# Designing a minibinder against Malassezia SUS1

The target was the transcription and mRNA export factor SUS1 from Malassezia.

Target sequence: MSDVVSNESCEELLNQLHQRLIATGEWSTLLLHLRRMLEESEWDVQLRQRAEREAQSQDALHLPTLVSKLGPFAQETIPESVREAITAQLRSFLDRNLEDA

Starting binder: RRRRLRDARRASSSSKERVLRLLLELFELILEFIAWYMIYKIIMYLIVRRARRRGGGKGGDERALSEENLRHLRRLGRELEEMARLVEELLRR

The predicted pose of the binder on its target:
């Protein structure tokens, strides 16, 4: 009962902030910034090179093996600075919008 | 003048932390989608390149796409379609 009341308040705030992210265009800005940071870090180049090495070691392509190796590699190679930047942007968004009256 | 959330700021500090975590979880879903989409594109590139090198595309494609690989590719495609719908919904709403 009390947990439901607390979650309802948080869900209302989340919904309002989500709608504001979309309406202000900040969601699109976050996604553009994300793409730019990934491109500058050459994350896509690293992932392709890893995939080519794995494929080269396989006589015939074996997709389950490729997926099982590339999935963790892709997640592990996302630069920490990308996550830090997005966290900082979301924090800044919350600070601006929770004080907006 | 701007509206203030003075009392709500203090009363909602745990709610603010919860909302930040939920937004970060939503963003992690976006990152996961991007990672899997990139993997899908790279795998498709590798399949096409292997087919072209092995014999002009027709015979090589069929041999490169074993029944197991085809099953897995279809599953990956369905998962990406589901994730794309979720991302589109989040971006449009």
């Amino acid at each position: 009962m009390s947990d439901v009341v607390s979650n309802e308040s948080c869900e209302e705030l989340l919904n309002q902030l989500h709608q504001r992210l979309i309406a202000t265009g900040e969601w699109s800005t976050l996604l553009l910034h994300l793409r730019r940071m990934l491109e500058e870090s050459e994350w896509d180049v690293q992932l392709r090179q890893r995939a080519e090495r794995e494929a080269q070691s396989q006589d015939a392509l074996h997709l389950p093996t490729l997926v099982s190796k590339l999935g963790p590699f892709a997640q592990e190679t996302i630069p920490e600075s990308v996550r830090e930047a997005i966290t900082a942007q979301l924090r800044s968004f919350l600070d601006r919008n929770l004080e907006d009256a | 003048r701007r509206r203030r959330l003075r009392d709500a700021r203090r009363a909602s500090s745990s709610s603010k932390e919860r909302v930040l975590r939920l937004l970060l979880e939503l963003f992690e879903l976006i990152l996961e989608f991007i990672a899997w989409y990139m993997i899908y594109k790279i795998i498709m590139y590798l399949i096409v390149r292997r087919a072209r090198r092995r014999g002009g595309g027709k015979g090589g494609d069929e041999r490169a796409l074993s029944e197991e690989n085809l099953r897995h590719l279809r599953r990956l495609g369905r998962e990406l379609e589901e994730m794309a719908r979720l991302v589109e919904e989040l971006l449009r709403r």

All structures and outcomes described here came from computed predictions, not from measurements.

## Round 1: Leu26 to Arg

Changing Leu26 to Arg, in the binder's first helix, was predicted to improve binding. The leucine had rested against target Trp27, whereas the arginine lay along target Leu14 and hydrogen-bonded to His18. Binder Phe27 also gained contact with target Trp27 and Leu30, and binder Ile30 with target Leu31. Arginine probably suited this spot by pairing a greasy stem with a polar tip. This design became the template, the running best on which substitutions were made.

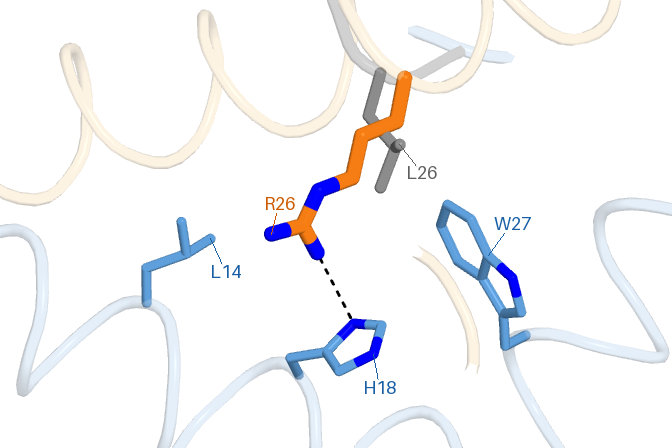
Binder Leu26 to Arg, with the old side chain in gray, the new one in orange, and target Leu14, His18 and Trp27 in blue. These views use one predicted model apiece and draw its polar contacts as dashes; only those that persist from model to model count as bonds in the text.

## Round 2: Leu24 to Thr and Glu68 to Gln

Leu24 to Thr in the binder's first helix, together with Glu68 to Gln in its third, ranked worse than the template. Leu24 had packed against target Thr87 and Leu90, which the shorter threonine only grazed. Gln68 lost the glutamate's hydrogen bond to target His62, and neighboring binder Asn69 lost its bonds to the target backbone. Either substitution could have been responsible, and neither was kept.

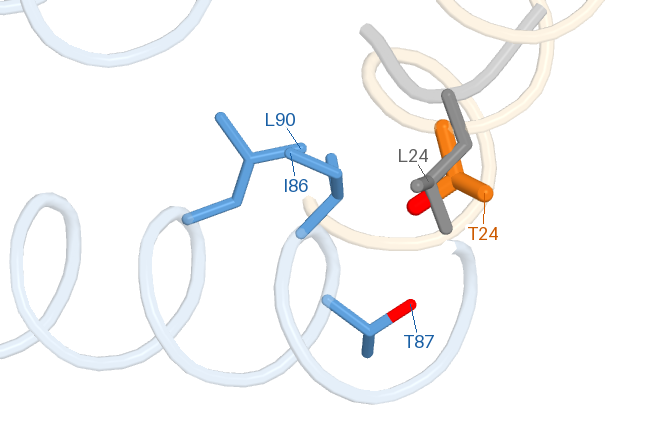
Binder Leu24 to Thr, beside target Ile86, Thr87 and Leu90.

## Round 3: Ser15 to Met

Ser15 to Met, in the binder's first helix, left the ranking about where it was. Serine had only brushed target Cys10, while the longer methionine settled against Cys10 and Leu13. Farther along the helix, binder Ile43 lost contact with target Leu66. The added hydrophobic contact brought no clear net benefit, and the template retained serine.

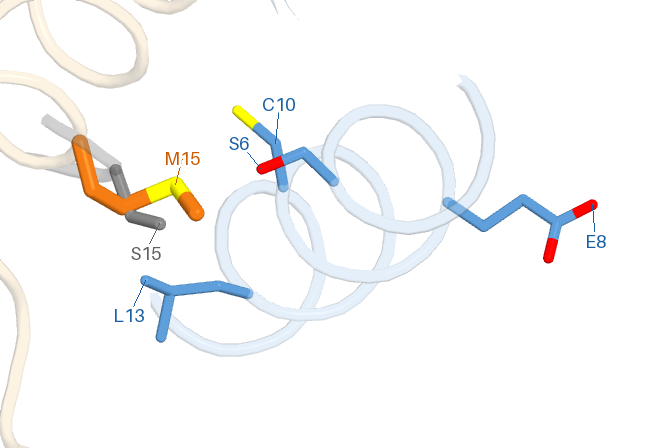
Binder Ser15 to Met, near target Ser6, Glu8, Cys10 and Leu13.

## Round 4: Arg2 to Lys

The substitution of Arg2 to Lys, in the binder's opening loop, made no appreciable difference. Neither positively charged side chain held a lasting contact with the target. Contacts shifted elsewhere, with binder Arg9 reaching target Leu13 and Gln16, but the lysine was not carried forward.

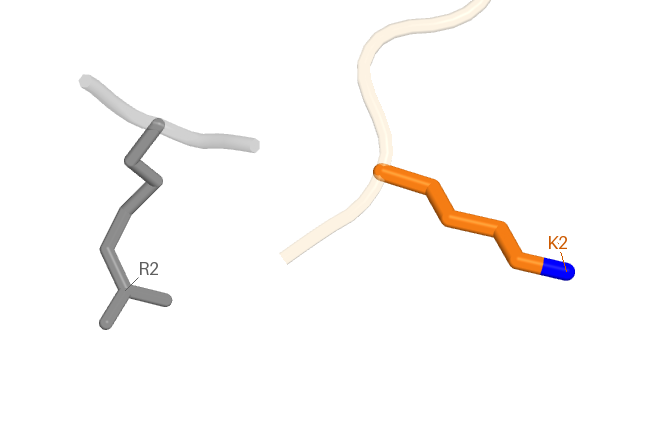
Binder Arg2 to Lys, with the old binder overlaid on the new pose and no target residue near enough to draw.

## Round 5: Leu90 to Gln

In the binder's third helix, Leu90 to Gln was predicted to impair binding and was dropped. The leucine's backbone had hydrogen-bonded to target His18. With glutamine that bond disappeared, leaving only a glancing contact with target Ile22, and binder Ile30 came away from target Leu31. Since the lost bond involved the backbone, the side chain may have mattered indirectly, by positioning this end of the helix.

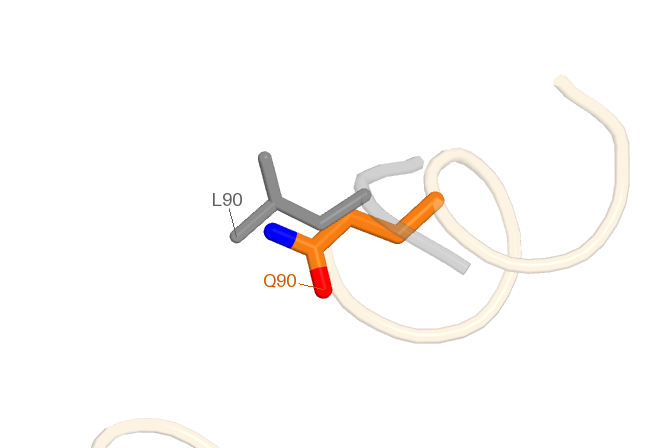
Binder Leu90 to Gln, with no target residue close enough to show.

## Round 6: Leu90 to His

At the same binder position, Leu90 to His ranked worse, so leucine stayed. Histidine made no persistent target contact. The backbone bond to target His18 was again lost, as was the packing of binder Ile30 against target Leu31. Similar losses with two different polar replacements suggested that leucine's hydrophobic shape helped hold this region in place.

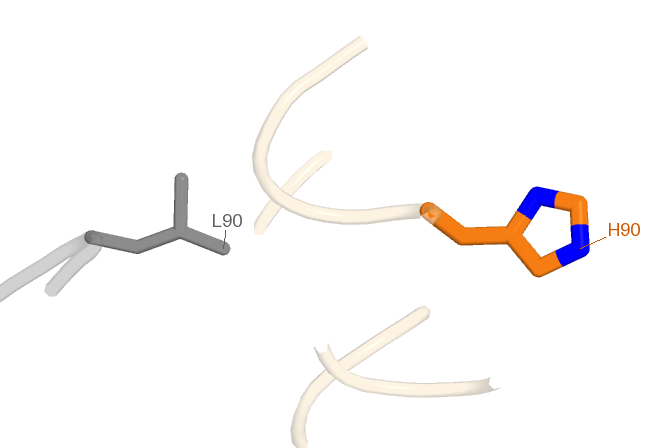
Binder Leu90 to His, with the old binder superimposed on the new pose and no target residue within drawing range.

## Round 7: Glu17 to Arg

Reversing a charge in the binder's first helix, Glu17 to Arg, gave a design that ranked level with the template and was not adopted. Glutamate had formed a salt bridge with target Arg91, whereas arginine found no stable partner. That bridge apparently contributed little, as can happen when water competes for charged groups.

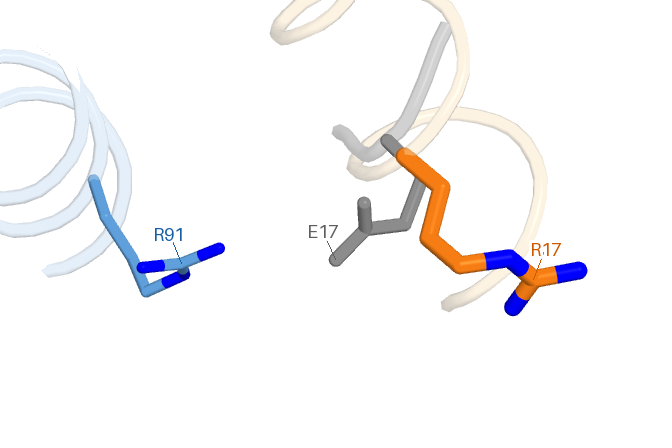
Binder Glu17 to Arg, shown with target Arg91.

## Round 8: Arg10 to Lys and Arg26 to Val

Combining Arg10 to Lys, in the binder's strand, with Arg26 to Val, in its first helix, was predicted to impair binding. Position 10 only skimmed the target's C-terminal end with either residue. Val26 touched target Trp27, as the original leucine had, and gave up the packing on target Leu14 and the hydrogen bond to His18. Round 1 made this the likelier cause, although the pairing did not isolate it. The template kept both arginines.

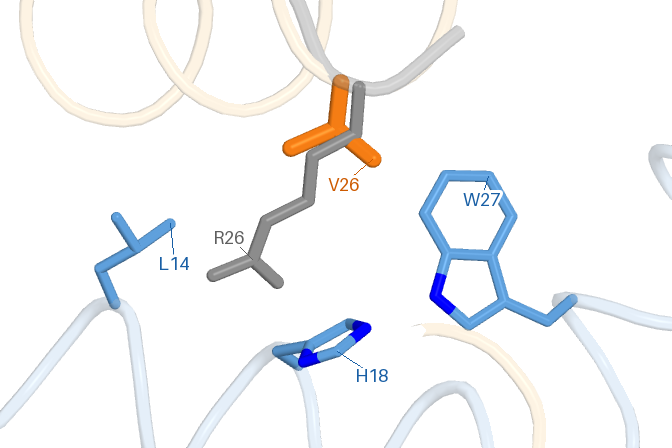
Binder Arg26 to Val, among target Leu14, His18 and Trp27.

## Round 9: Leu91 to Asp

The design carrying Leu91 to Asp, near the end of the binder's third helix, ranked worse and was set aside. Leucine had leaned on target Trp27 while its backbone bonded to target His18. Aspartate exchanged these contacts for a hydrogen bond to target Ser28, and binder Leu90 also lost its bond to His18. A short, charged side chain was probably a poor cover for the aromatic ring.

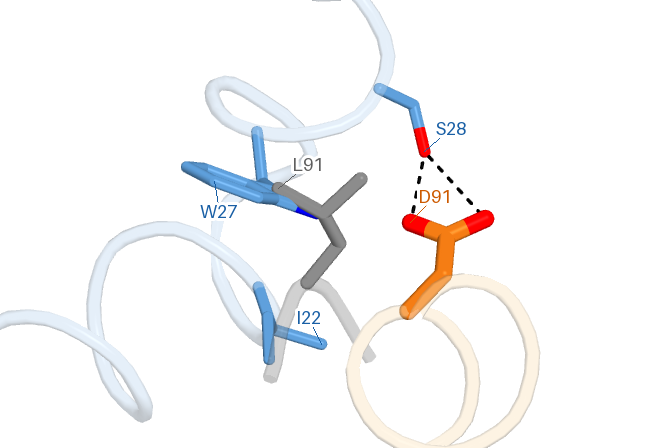
Binder Leu91 to Asp, with the old binder overlaid on the new pose near target Ile22, Trp27 and Ser28.

## Round 10: Arg4 to Pro

Predicted binding was essentially unchanged by Arg4 to Pro in the binder's opening loop. Neither residue engaged the target consistently. Proline restricts the backbone, but this loop seemed to tolerate both that constraint and the loss of charge. The template was left as it was.

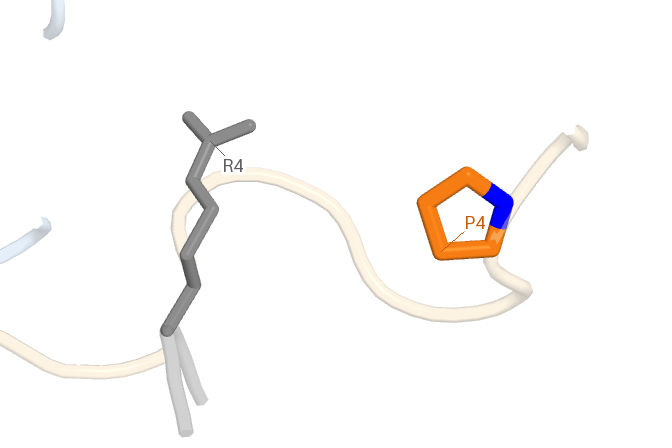
Binder Arg4 to Pro, with the old binder placed on the new pose and no target residue near enough to appear.

## Round 11: Arg9 to Glu

Arg9 to Glu, in the binder's strand, ranked about the same as the template and was not retained. Arginine had made only faint contact with target Glu99. Glutamate packed against target Leu98 and Glu99, but in doing so brought negative charges close together. The added packing and the repulsion may have offset each other.

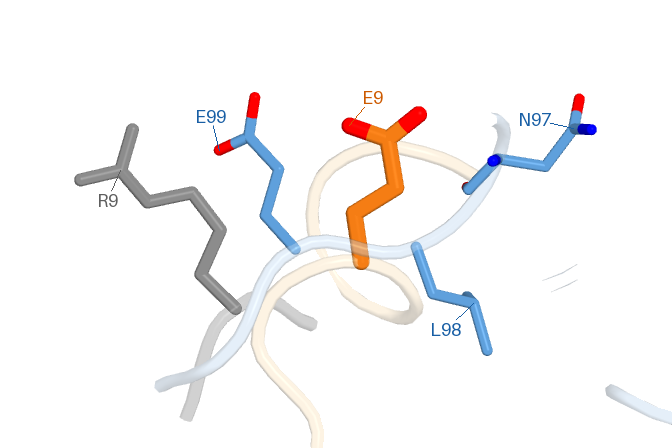
Binder Arg9 to Glu, with the old binder superimposed on the new pose beside target Asn97, Leu98 and Glu99.

## Round 12: Asn69 to Val

A worse ranking followed Asn69 to Val in the binder's third helix. Asparagine had hydrogen-bonded to the backbone of target Leu61 and Leu63 and packed against Leu63. Valine, whose side chain cannot form hydrogen bonds, scarcely reached Leu63. Binder Ile43 also lost target Leu63 and Leu66, and binder His72 lost target Pro64. The amide appeared to fasten this target loop against the binder, and it stayed in the template.

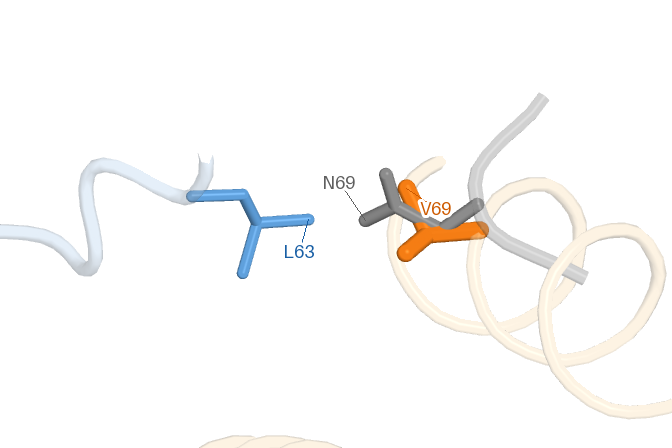
Binder Asn69 to Val, with the old binder overlaid on the new pose next to target Leu63.

## Round 13: Lys16 to Arg and Ala35 to Ile

Lys16 to Arg and Ala35 to Ile, both in the binder's first helix, were together predicted to improve binding. Arginine preserved lysine's salt bridges to target Asp95 and Asp100 and its contact with Leu98. It lost the packing on target Leu94 but added a hydrogen bond to the Leu98 backbone.

Alanine had touched only target Trp43, whereas the larger isoleucine also reached Gln75 and Ile78, plausibly filling spare room. Some packing was lost elsewhere, including that of binder Ile34 on target Trp43. The gain could not be assigned to either substitution alone, and both entered the template.

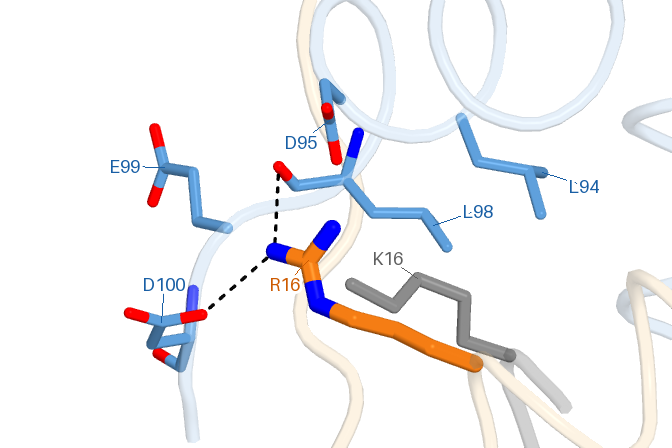
Binder Lys16 to Arg, facing target Leu94, Asp95, Leu98, Glu99 and Asp100.

## Round 14: Arg3 to Leu

Against the new template, Arg3 to Leu in the binder's opening loop ranked neither better nor worse. Arginine had lacked a regular partner, while leucine lay against target Leu13, as did binder Leu5. As with Met15 earlier, covering more of this hydrophobic residue offered no evident advantage, and the substitution was left out.

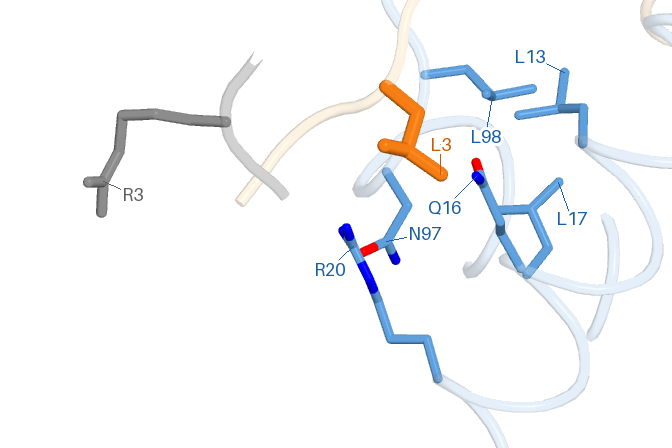
Binder Arg3 to Leu, with the old binder placed on the new pose among target Leu13, Gln16, Leu17, Arg20, Asn97 and Leu98.

## Round 15: Arg3 to Leu and Arg18 to Leu

Pairing Arg3 to Leu with Arg18 to Leu, in the binder's first helix, had little effect on predicted binding. This time Leu3 met target Glu99, which suggested that the loop had no single preferred resting place. Leu18 kept the contact with target Cys10 but could not reproduce arginine's hydrogen bond to target Asn7. Neither substitution went forward.

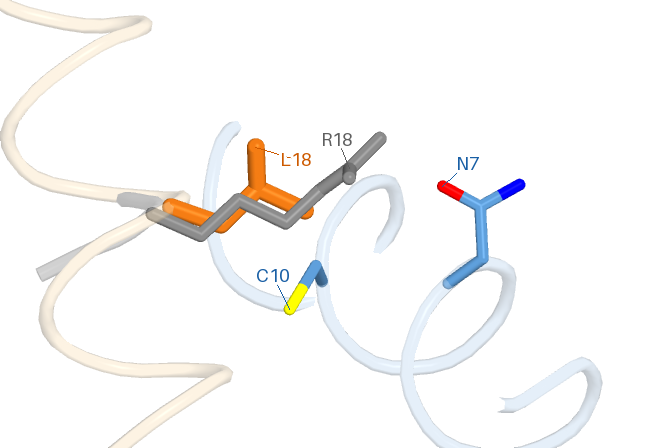
Binder Arg18 to Leu, alongside target Asn7 and Cys10.

## Round 16: Phe27 to Ile and Leu91 to Thr

The ranking held steady with Phe27 to Ile in the binder's first helix and Leu91 to Thr in its third, so the template stood. Ile27 kept the contacts with target Leu30 and Ile86 and traded Leu34 for Trp27. Thr91 lost target Leu31 but stayed against Trp27 and hydrogen-bonded to it. Unlike aspartate in round 9, threonine thus preserved contact with the ring. That may explain why it was tolerated, though the two substitutions could also have compensated for each other.

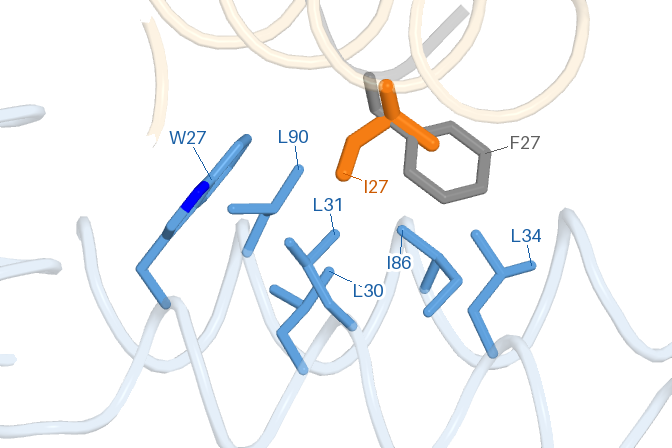
Binder Phe27 to Ile, with target Trp27, Leu30, Leu31, Leu34, Ile86 and Leu90.

## Round 17: Arg16 to Lys and His72 to Phe

Arg16 to Lys in the binder's first helix, combined with His72 to Phe in its third, ranked on a par with the template and was not adopted. Lysine kept target Leu98 and Asp100 as partners but lost the Asp95 salt bridge and the backbone hydrogen bond. Histidine had touched target Pro64, and phenylalanine extended that contact to Leu63 and Val67. A gain at position 72 may have balanced a loss at 16, or both may have mattered little.

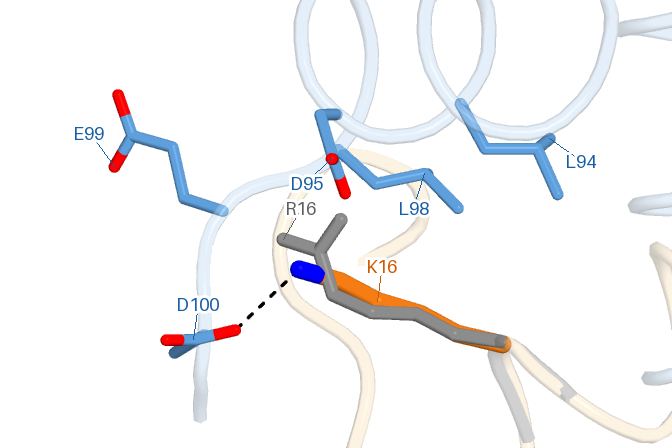
Binder Arg16 to Lys, near target Leu94, Asp95, Leu98, Glu99 and Asp100.

## What the predictions favored

The best design overall came from round 13. It carried Lys16 to Arg, Leu26 to Arg and Ala35 to Ile, and ranked far better than the starting binder.

Final binder: RRRRLRDARRASSSSRERVLRLLLERFELILEFIIWYMIYKIIMYLIVRRARRRGGGKGGDERALSEENLRHLRRLGRELEEMARLVEELLRR

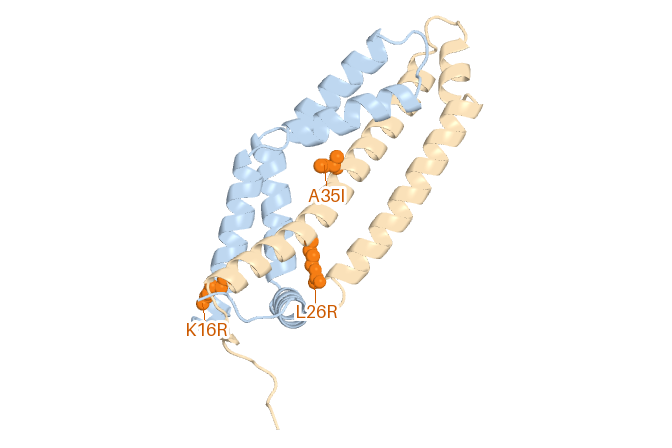
The whole final complex, with the target in pale blue, the binder in pale orange and the side chains that differ from the start as orange spheres.

The binder's long first helix carried most of this confidently predicted interface. Its hydrophobic face ran from Leu20, Leu23 and Leu24, against target Leu90, through Phe27 and Ile30 to Trp36, Met38, Ile39, Ile42, Ile43 and Leu46. Along this helix, the predictions favored arginine at position 26, long enough to lie on target Leu14 and polar enough to bond to Asn15 and His18. They also favored, as a pair, Arg16 near target Asp95 and Asp100 and the bulkier hydrophobic Ile35 beside target Trp43 and Ile78.

On the binder's third helix, the predictions favored asparagine at 69 to bond to the target loop's backbone, leucine at 90, and an uncharged side chain at 91 able to pack against target Trp27. Substitutions near the binder's N-terminus offered little, even when they added contacts. The choices to avoid were valine at 69, glutamine or histidine at 90 and aspartate at 91. Valine at 26, threonine at 24 and glutamine at 68 were also suspect, although each was tested only alongside another substitution.